# A Minibinder for a Tir Chaperone Protein (CesT) Family Member from Shewanella

The target is a Tir chaperone protein (CesT) family member from Shewanella.

Target sequence: MSEQYKQAISSLYKALSLTMPEIEKITSLQIGEQVAHITEHPEGQLLMFSDIGVIDNFNLTELLKLNMFSQSVYKPVIGLDTHSNSAVIWSRQSLSNGASELVYQQLEQLSQASDIAIDSVKEGAVVITEPSFDVNRFRV

Starting binder, 79 residues: QALSLILVFESADGKIRIRAYFEENFDADGKYYTITIFIYYKDENGEAYVDIFTFKFDENGRLLLFRARRRRISPVKNQ

In silico complex, binder last:
């Protein structure tokens, strides 16, 4: 993992006033009921993603509405991980953009977009009986 | 117009941090605006939180949606 990536993670933890762990290939933050995963993939790119629940619990039309293009460069995209059958919200940016402030913005946008998506499924809410999403499948 | 960070505030003791965004966007119903406010603080036990307030307006400035959420923030250990 690059030094730019390590600096980005360190700056994020400082901005959040969190105790800095040993930086691994994947950094994970619990934000409410959701876990944001952060990694460098491909090299020079900062990828953030979060499993937001089994796709069958979502209204797909509402998810597609959330995926409409915007002028925001950090707008997360909602996809389907067919292995776990989970909706995954994700975004990616270049580390060369001066990462520390932009990483903070990227995390904020991911968290907000996750909350909006999850709120669209309150009726018949996601029942997580077994964790099927394994972040280690995305470890590079 | 893209996402704009319109407010950055930190209290004198560093215990409260506020960030706010303005976004102009489009969906199937046309143009809309969003203001999102993030408030970072710790409780009396030192647990980190963010309060997230979202306001969505139509192109005429009419409020369409208000959402408020409180989220605890903690590292997840990869064991």
């Amino acid at each position: 993992m690059s030094e730019q990536y390590k600096q980005a993670i360190s700056s994020l933890y400082k901005a959040l006033s969190l105790t800095m762990p040993e930086i691994e290939k994947i950094t994970s933050l619990q934000i409410g009921e959701q876990v944001a995963h952060i990694t460098e993939h491909p090299e020079g790119q900062l990828l953030m993603f979060s499993d937001i629940g089994v796709i069958d619990n979502f209204n797909l039309t509402e998810l597609l509405k959330l995926n409409m293009f915007s002028q925001s460069v950090y707008k997360p995209v909602i996809g389907l991980d067919t292995h776990s059958n989970s909706a995954v919200i994700w975004s990616r940016q270049s580390l060369s953009n001066g990462a520390s402030e932009l990483v903070y913005q990227q995390l904020e946008q991911l968290s907000q977009a996750s909350d909006i998506a999850i709120d669209s499924v309150k009726e018949g809410a996601v029942v997580i009986t077994e964790p099927s999403f394994d972040v280690n499948r995305f470890r590079v | 117009q893209a996402l704009s960070l319109i407010l950055v505030f930190e209290s004198a003791d560093g215990k409260i941090r506020i960030r706010a965004y303005f976004e102009e966007n489009f969906d199937a119903d046309g143009k809309y605006y969003t203001i999102t406010i993030f408030i970072y603080y710790k409780d009396e036990n030192g647990e980190a939180y963010v309060d997230i307030f979202t306001f969505k307006f139509d192109e005429n400035g009419r409020l369409l949606l208000f959402r408020a959420r409180r989220r605890r923030i903690s590292p997840v250990k990869n064991q």

The structures here are computer models, and each outcome is a predicted shift in binding, not one observed in the laboratory.

1. The first mutant carries Glu24Asn and Arg72Lys. Glu24, in the binder's strand 2, only grazes the target's Gln71. Arg72, in strand 5, pairs with the target's Gly32, backbone to backbone. Together the substitutions are predicted to be neutral, so the starting design remains the incumbent. Asn24 still does little at Gln71, and Lys72 keeps the pairing with Gly32. That fits a bond that belongs to the backbone, at a position where the positive charge is also retained.

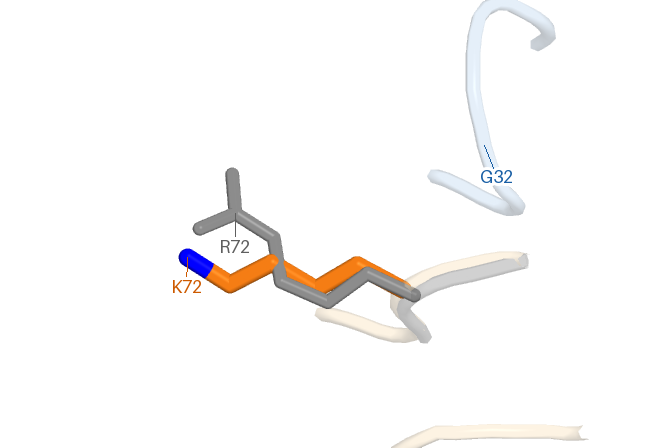
Close-up of Arg72Lys beside the target's Gly32, with the old side chain in gray, the new one in orange and the target in blue. Here and below, any dashes link polar atoms that lie close in one sampled model; the text follows the consensus of the predictions, so the two can differ.

2. Asn25Asp changes a strand 2 residue that rests against the target's Ser70. In silico the mutant outperforms the starting design and becomes the new incumbent. Asp25 keeps the contact with Ser70 and adds two side-chain hydrogen bonds, one to Ser70 and one to the backbone of Gln71. The likely reason is that a charged carboxylate forms strong hydrogen bonds with a polar stretch like this one.

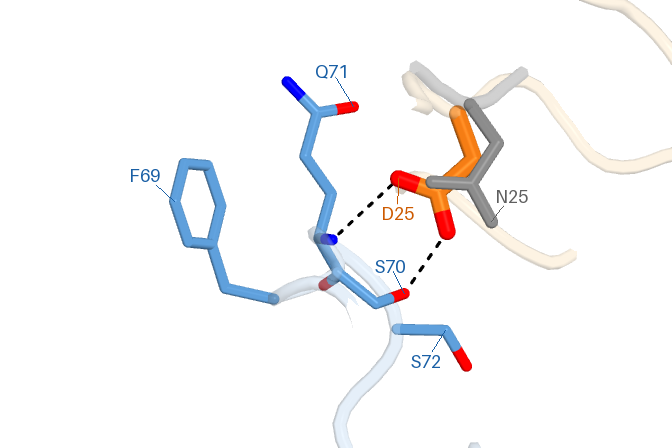
Close-up of Asn25Asp near the target's Phe69, Ser70, Gln71 and Ser72.

3. Arg17Glu reverses a charge in strand 2. In the incumbent, the Arg17 side chain hydrogen-bonds to the backbone of the target's Ala15. Computed binding goes down, and the incumbent stays. Glu17 makes only glancing contact with Ala15, and the hydrogen bond is gone; nearby, the binder's Arg19 also loses its packing against the target's Glu108. The lost bond to Ala15 probably accounts for at least part of the drop.

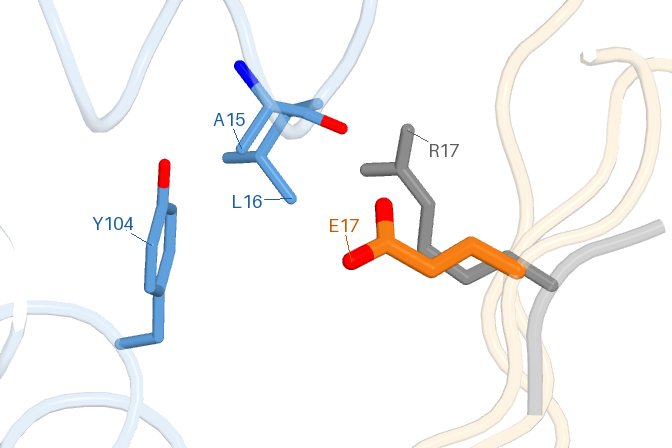
Close-up of Arg17Glu near the target's Ala15, Leu16 and Tyr104.

4. This mutant combines Phe38Ile with Arg72Lys. Phe38, in the middle of strand 3, packs its aromatic ring on the target's Glu108, while Arg72 makes the backbone pairing with Gly32. The pair is predicted to be severely deleterious, and the incumbent is kept. Ile38 still reaches Glu108 and also touches Tyr104, and Lys72 holds its pairing. Around them, though, the binder's Arg19 loses its salt bridge with Glu108, and Leu3 loses its packing on the target's Gln109. Losing the bulky ring may disturb these neighbors, but this mutant alone cannot say which substitution is at fault.

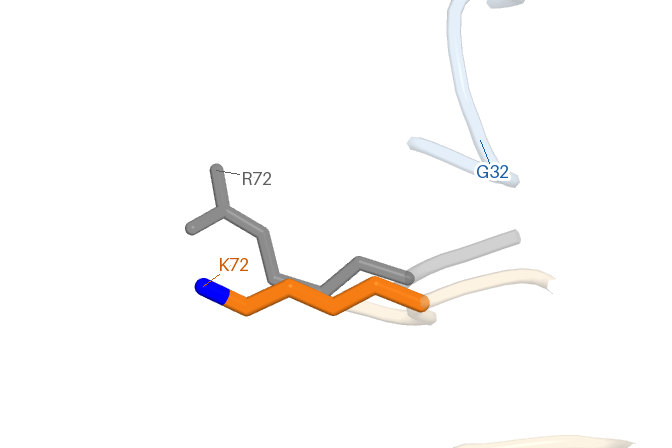
Close-up of Arg72Lys beside the target's Gly32, from the mutant that also carries Phe38Ile.

5. Phe38Ile returns, now with Glu24Asp. The old residues are the ring packed on Glu108 and the strand 2 glutamate that grazes Gln71. Again the predicted loss is large, and the incumbent stands. Asp24 changes nothing visible at Gln71, and Ile38 still packs on Glu108. Arg19 once more loses its salt bridge with Glu108, and the binder's Thr36 loses a hydrogen bond to the target's Gln112. Isoleucine is smaller than phenylalanine and not aromatic, so it may support this region less well.

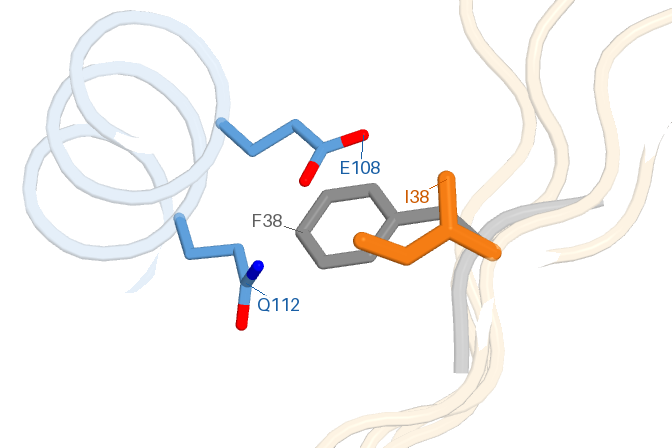
Close-up of Phe38Ile near the target's Glu108 and Gln112.

6. Here Phe38His comes with Glu23Leu. Glu23, in strand 2, lies close to the target's Ser70 and Ser72 without firm contact, and Phe38 packs on Glu108 as before. This mutant also underperforms the incumbent by a wide margin in silico. His38 packs on Glu108 and even hydrogen-bonds to it, while Leu23 settles against Ser72. These contacts do not explain so large a drop. One possibility is that histidine, though aromatic, is too polar to replace phenylalanine here.

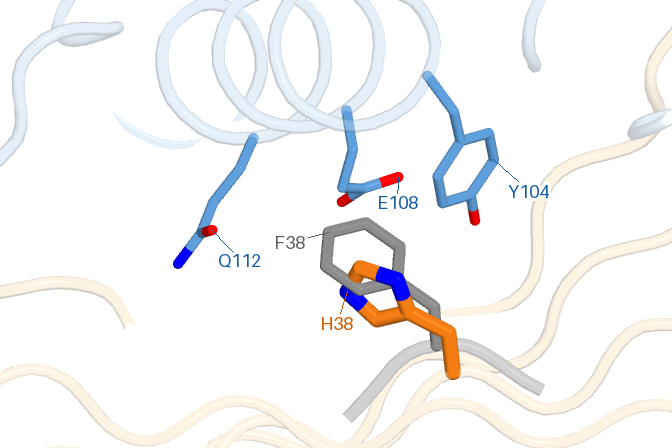
Close-up of Phe38His near the target's Tyr104, Glu108 and Gln112.

7. Arg72Lys is now tested alone, at the strand 5 position paired with Gly32. It is predicted to be tolerated, with no real change, and the incumbent stays. Lys72 makes the same backbone hydrogen bond as Arg72. The result also clarifies the fourth mutant: since Arg72Lys costs almost nothing by itself on this same incumbent, the heavy loss there points to Phe38Ile.

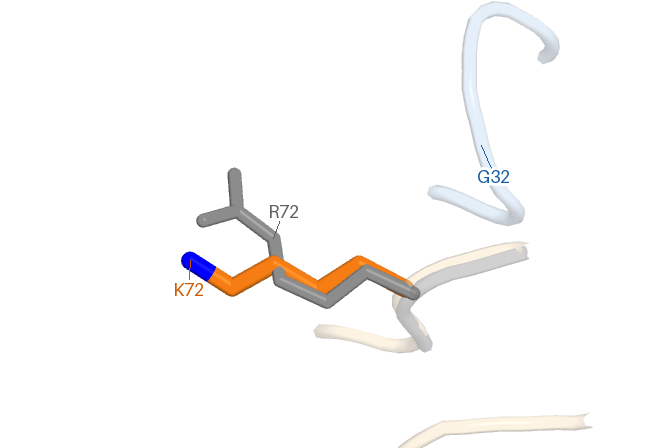
Close-up of Arg72Lys, on its own, beside the target's Gly32.

8. Arg72Lys is joined by Thr54Val. Thr54, in strand 4, comes near the target's Gln112 without holding it, and Arg72 pairs with Gly32. Computed binding hardly moves, and the incumbent is retained. Val54 stays just as loosely placed, and Lys72 keeps its pairing. Elsewhere Phe38 gains packing on Gln112, while Thr36 loses its hydrogen bond to that same residue. Such small gains and losses may simply cancel.

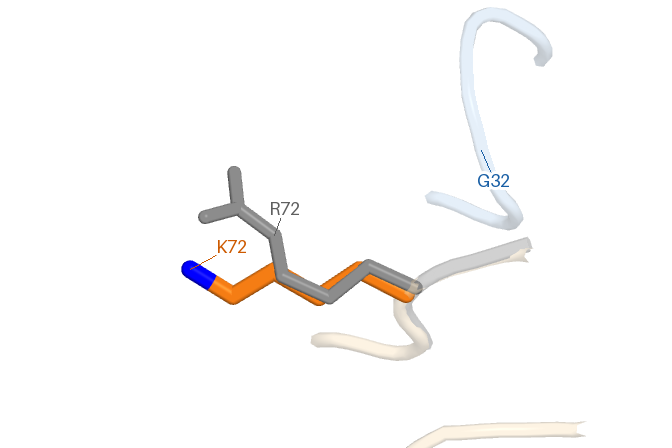
Close-up of Arg72Lys beside the target's Gly32, from the mutant that also carries Thr54Val.

9. Ala28Asp and Arg71Lys come together. Ala28 sits in a loop and has no steady contact with the target. Arg71, in strand 5, packs on the target's Ile31 and Gly32 and forms a salt bridge with Asp115. The pair is predicted to be beneficial, and this mutant becomes the incumbent. Asp28 forms a salt bridge with the target's Lys65. Lys71 keeps all the old contacts and adds hydrogen bonds to the side chain and backbone of Ser111. Both sites gain polar contacts, so either or both may contribute.

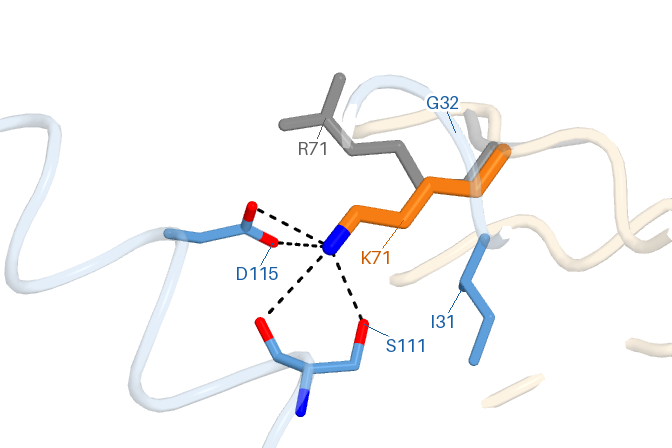
Close-up of Arg71Lys near the target's Ile31, Gly32, Ser111 and Asp115.

10. Arg19Asn is paired with Gln79Asn. Arg19, in strand 2, forms salt bridges with the target's Glu101 and Glu108 and packs on Tyr104. Gln79, at the chain's end, lies loosely near the target's Glu24 and Asn136. The mutant is predicted to be deleterious, leaving the incumbent in place. Asn19 keeps only a hydrogen bond to Glu108, and Asn79 has no steady contact. The loss of a positive charge facing two glutamates is the likelier cause, though the two substitutions are not separated.

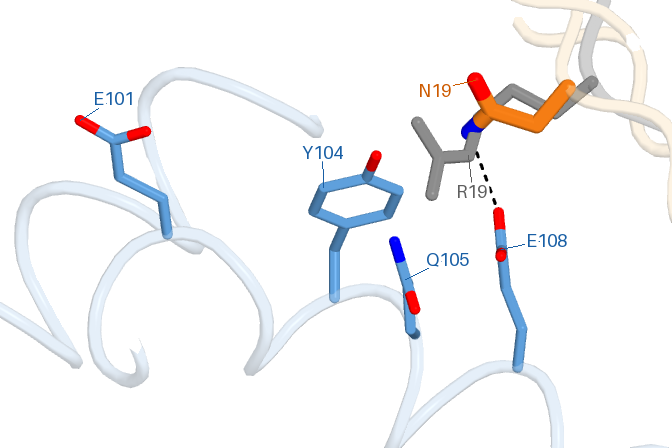
Close-up of Arg19Asn near the target's Glu101, Tyr104, Gln105 and Glu108.

11. Gln1Asp and Ala48Leu are introduced together. Gln1, at the start of the chain, has no steady contact, and Ala48, in strand 4, just reaches the target's Leu18. In silico this mutant outperforms the incumbent and replaces it. Leu48 now packs on both Leu16 and Leu18, while Asp1 hovers near the stretch from Gln71 to Tyr74. The neighboring Ala2 gains a backbone-to-backbone hydrogen bond with Gln71. A larger hydrophobic side chain suits a leucine-lined surface, but the share owed to each substitution is unknown.

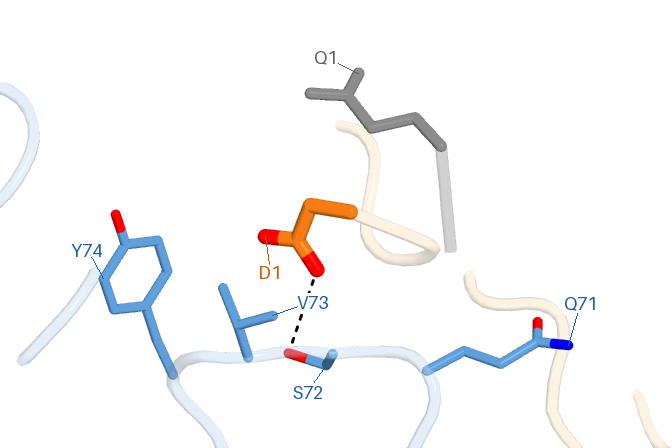
Close-up of Gln1Asp near the target's Gln71, Ser72, Val73 and Tyr74.

12. This mutant carries Lys42Phe and Ile52Val. Lys42, in strand 3, packs on the target's Ser17 and hydrogen-bonds to its backbone through the side chain. Ile52, in strand 4, only brushes Ser111 and Gln112. The prediction is neutral, and the incumbent stays. Phe42 lies loosely by Leu16 and Ser17, Val52 touches nothing steadily, and Ala2 loses its backbone bond to Gln71. Contacts disappear without a predicted cost, which the contacts themselves do not explain.

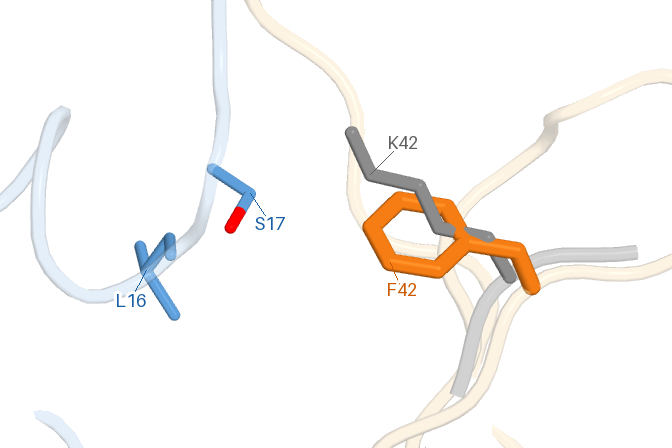
Close-up of Lys42Phe near the target's Leu16 and Ser17.

13. Ala2Ser and Glu24Ile both face the target's Gln71. Ala2 packs on it and pairs with it backbone to backbone, whereas Glu24 only skims it. Computed binding stays level, so the incumbent does too. Ser2 gives up the backbone pairing, but its side chain hydrogen-bonds to the backbones of Gln71 and Ser72. Ile24 is as loosely placed as the glutamate was. One set of polar contacts may be standing in for another.

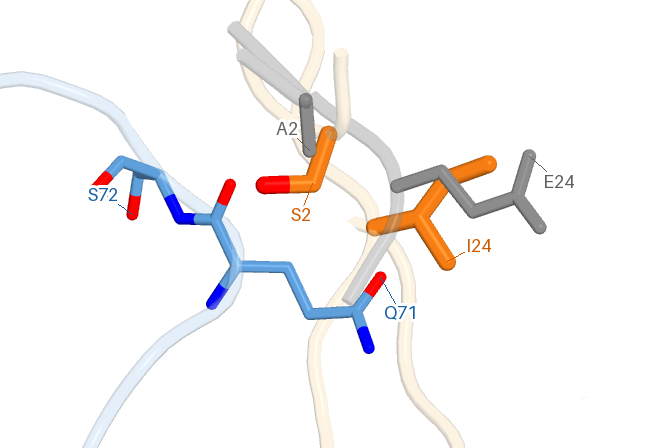
Close-up of Ala2Ser and Glu24Ile near the target's Gln71 and Ser72.

14. Gln79Glu puts a negative charge at the binder's last residue, where Gln79 loosely approaches the target's Asn136 and Arg139. The substitution is predicted to be tolerated, neither helping nor hurting, and the incumbent holds. Glu79 ends up close to the target's own Glu24. Like charges repel, but contact at this chain end is probably too slight for that to matter much.

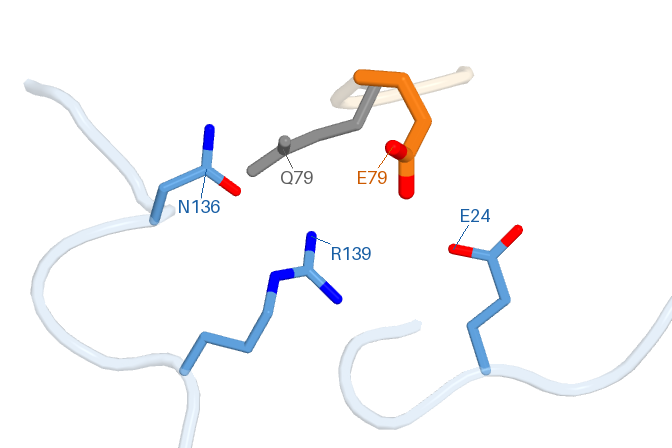
Close-up of Gln79Glu near the target's Glu24, Asn136 and Arg139.

15. Arg72Lys is tried alone on the newer incumbent, where Arg72 still pairs with Gly32 through its backbone. Once again the predicted effect is neutral, and the incumbent is unchanged. Lys72 keeps the pairing, although Ala2 loses its backbone bond to Gln71 in this model. The likely reason is the same as before: the bond to Gly32 does not depend on the side chain.

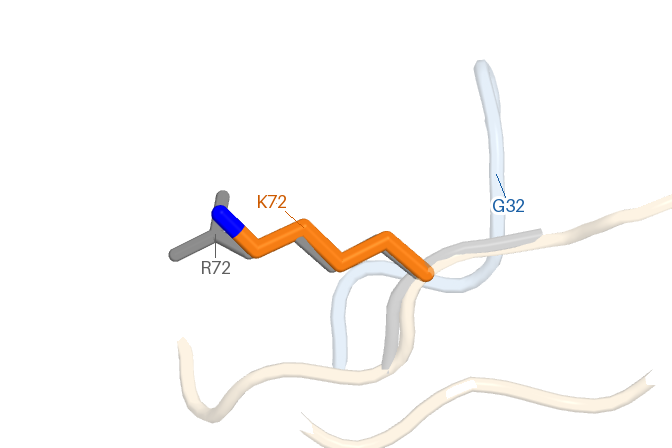
Close-up of Arg72Lys on the newer incumbent, beside the target's Gly32.

16. Arg19Ile is combined with Asp28Glu. Arg19 bridges to Glu101 and Glu108 and packs on Tyr104, while Asp28 in this incumbent sits near Lys65 without a firm contact. Together they are predicted to be damaging, and the incumbent stays. Glu28 does form a salt bridge with Lys65, but Ile19 keeps only the packing on Tyr104. The binder's Arg67 also loses its salt bridge with the target's Asp119. An uncharged side chain cannot answer the two glutamates, which probably outweighs any gain at Lys65.

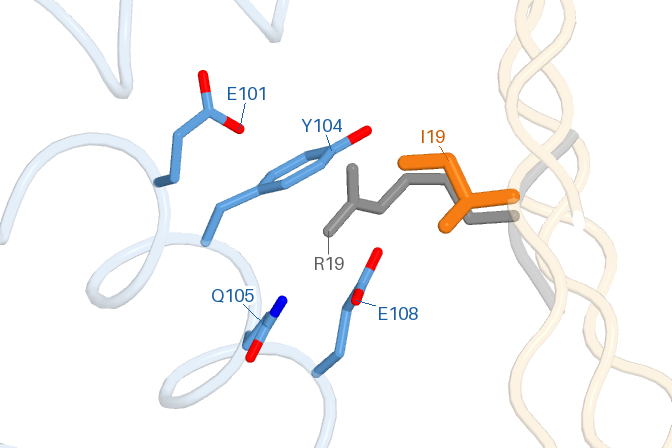
Close-up of Arg19Ile near the target's Glu101, Tyr104, Gln105 and Glu108.

17. Ala2Ser reappears, this time with Glu24Phe. As before, Ala2 packs on Gln71 and pairs with its backbone, and Glu24 lies loosely alongside. The mutant performs on a par with the incumbent in silico and does not replace it. Ser2 again hydrogen-bonds through its side chain to the backbones of Gln71 and Ser72. Phe24, despite its large ring, finds no firm contact, so its added size seems to go unused.

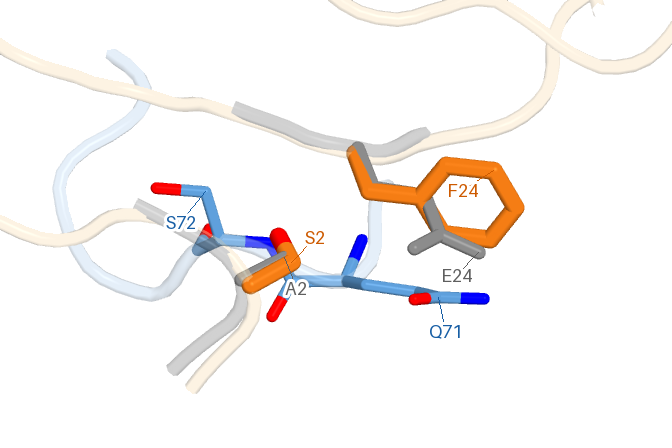
Close-up of Ala2Ser and Glu24Phe near the target's Gln71 and Ser72.

18. Asp29Asn removes a negative charge from a loop residue that has no steady contact with the target. Predicted binding is essentially unchanged, and the incumbent remains. Asn29 makes no steady contact either, and the only listed difference is that Lys42 loses its packing on Ser17. A residue this far from the target would be expected to have little influence.

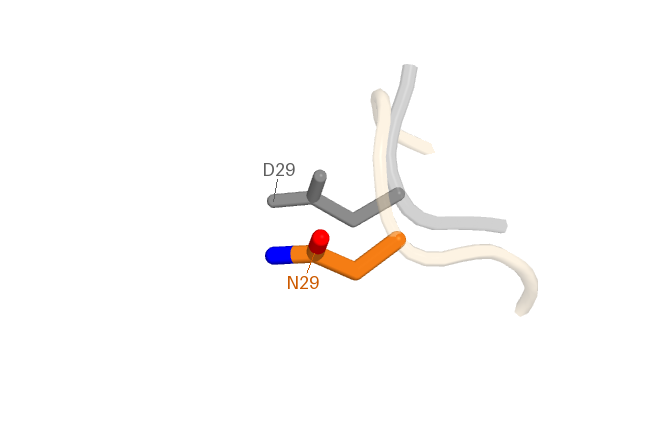
Close-up of Asp29Asn, with no target residue near enough to be drawn.

19. Lys42Phe and Arg72His are made together. Lys42 packs on Ser17 and hydrogen-bonds to its backbone, and Arg72 has its backbone pairing with Gly32. The combination is predicted to be neutral, and the incumbent is not displaced. Phe42 packs on Ser17 without the hydrogen bond, and His72 preserves the pairing. Packing may partly make up for the lost bond at position 42, while position 72 again appears to act through its backbone.

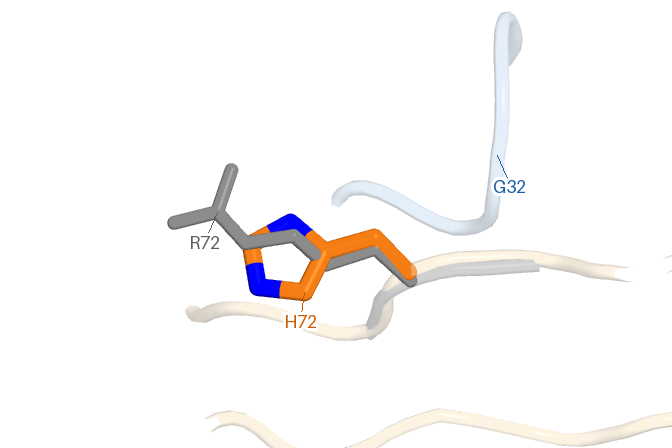
Close-up of Arg72His beside the target's Gly32.

The overall best design is therefore the eleventh mutant. It carries Gln1Asp, Asn25Asp, Ala28Asp, Ala48Leu and Arg71Lys, and it is predicted to bind far better than the starting design.

Final binder: DALSLILVFESADGKIRIRAYFEEDFDDDGKYYTITIFIYYKDENGELYVDIFTFKFDENGRLLLFRARRKRISPVKNQ

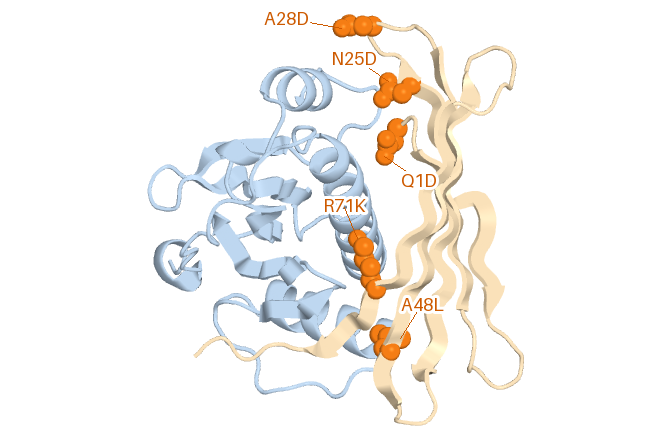
The whole final complex, with the target in pale blue, the binder in pale orange and the side chains that differ from the start shown as orange spheres.

## What this target wants from a binder

The clearest demand is at binder position 38. The predictions favor phenylalanine, packed on the target's Glu108. Isoleucine and histidine both come with large predicted losses, even though both still touch Glu108, so keeping a contact is not enough.

Next come the positive charges. Arginine at position 19 faces Glu101 and Glu108, and both mutants that replace it with an uncharged residue are predicted to be worse, though each carries a second substitution. Arginine at position 17 is favored over glutamate. At position 71, lysine keeps the salt bridge with Asp115 and reaches Ser111; it arrived with Ala28Asp, so its own share is uncertain.

Negative charge is favored at position 25, where aspartate alone improves the prediction beside Ser70 and Gln71. Aspartate at position 28 may help through Lys65, but its salt bridge is not steady across the models. Leucine at position 48 matches the hydrophobic Leu16 and Leu18, with the caveat that it came with Gln1Asp.

Other positions are forgiving. Position 72 accepts lysine and, in combination, histidine, as long as the backbone pairing with Gly32 survives. Positions 2, 24 and 42 also tolerate the changes tried in neutral mutants, so they offer room to adjust other properties. What the predictions advise against is shrinking or polarizing the ring at 38, removing the positive charge at 19, or reversing it at 17.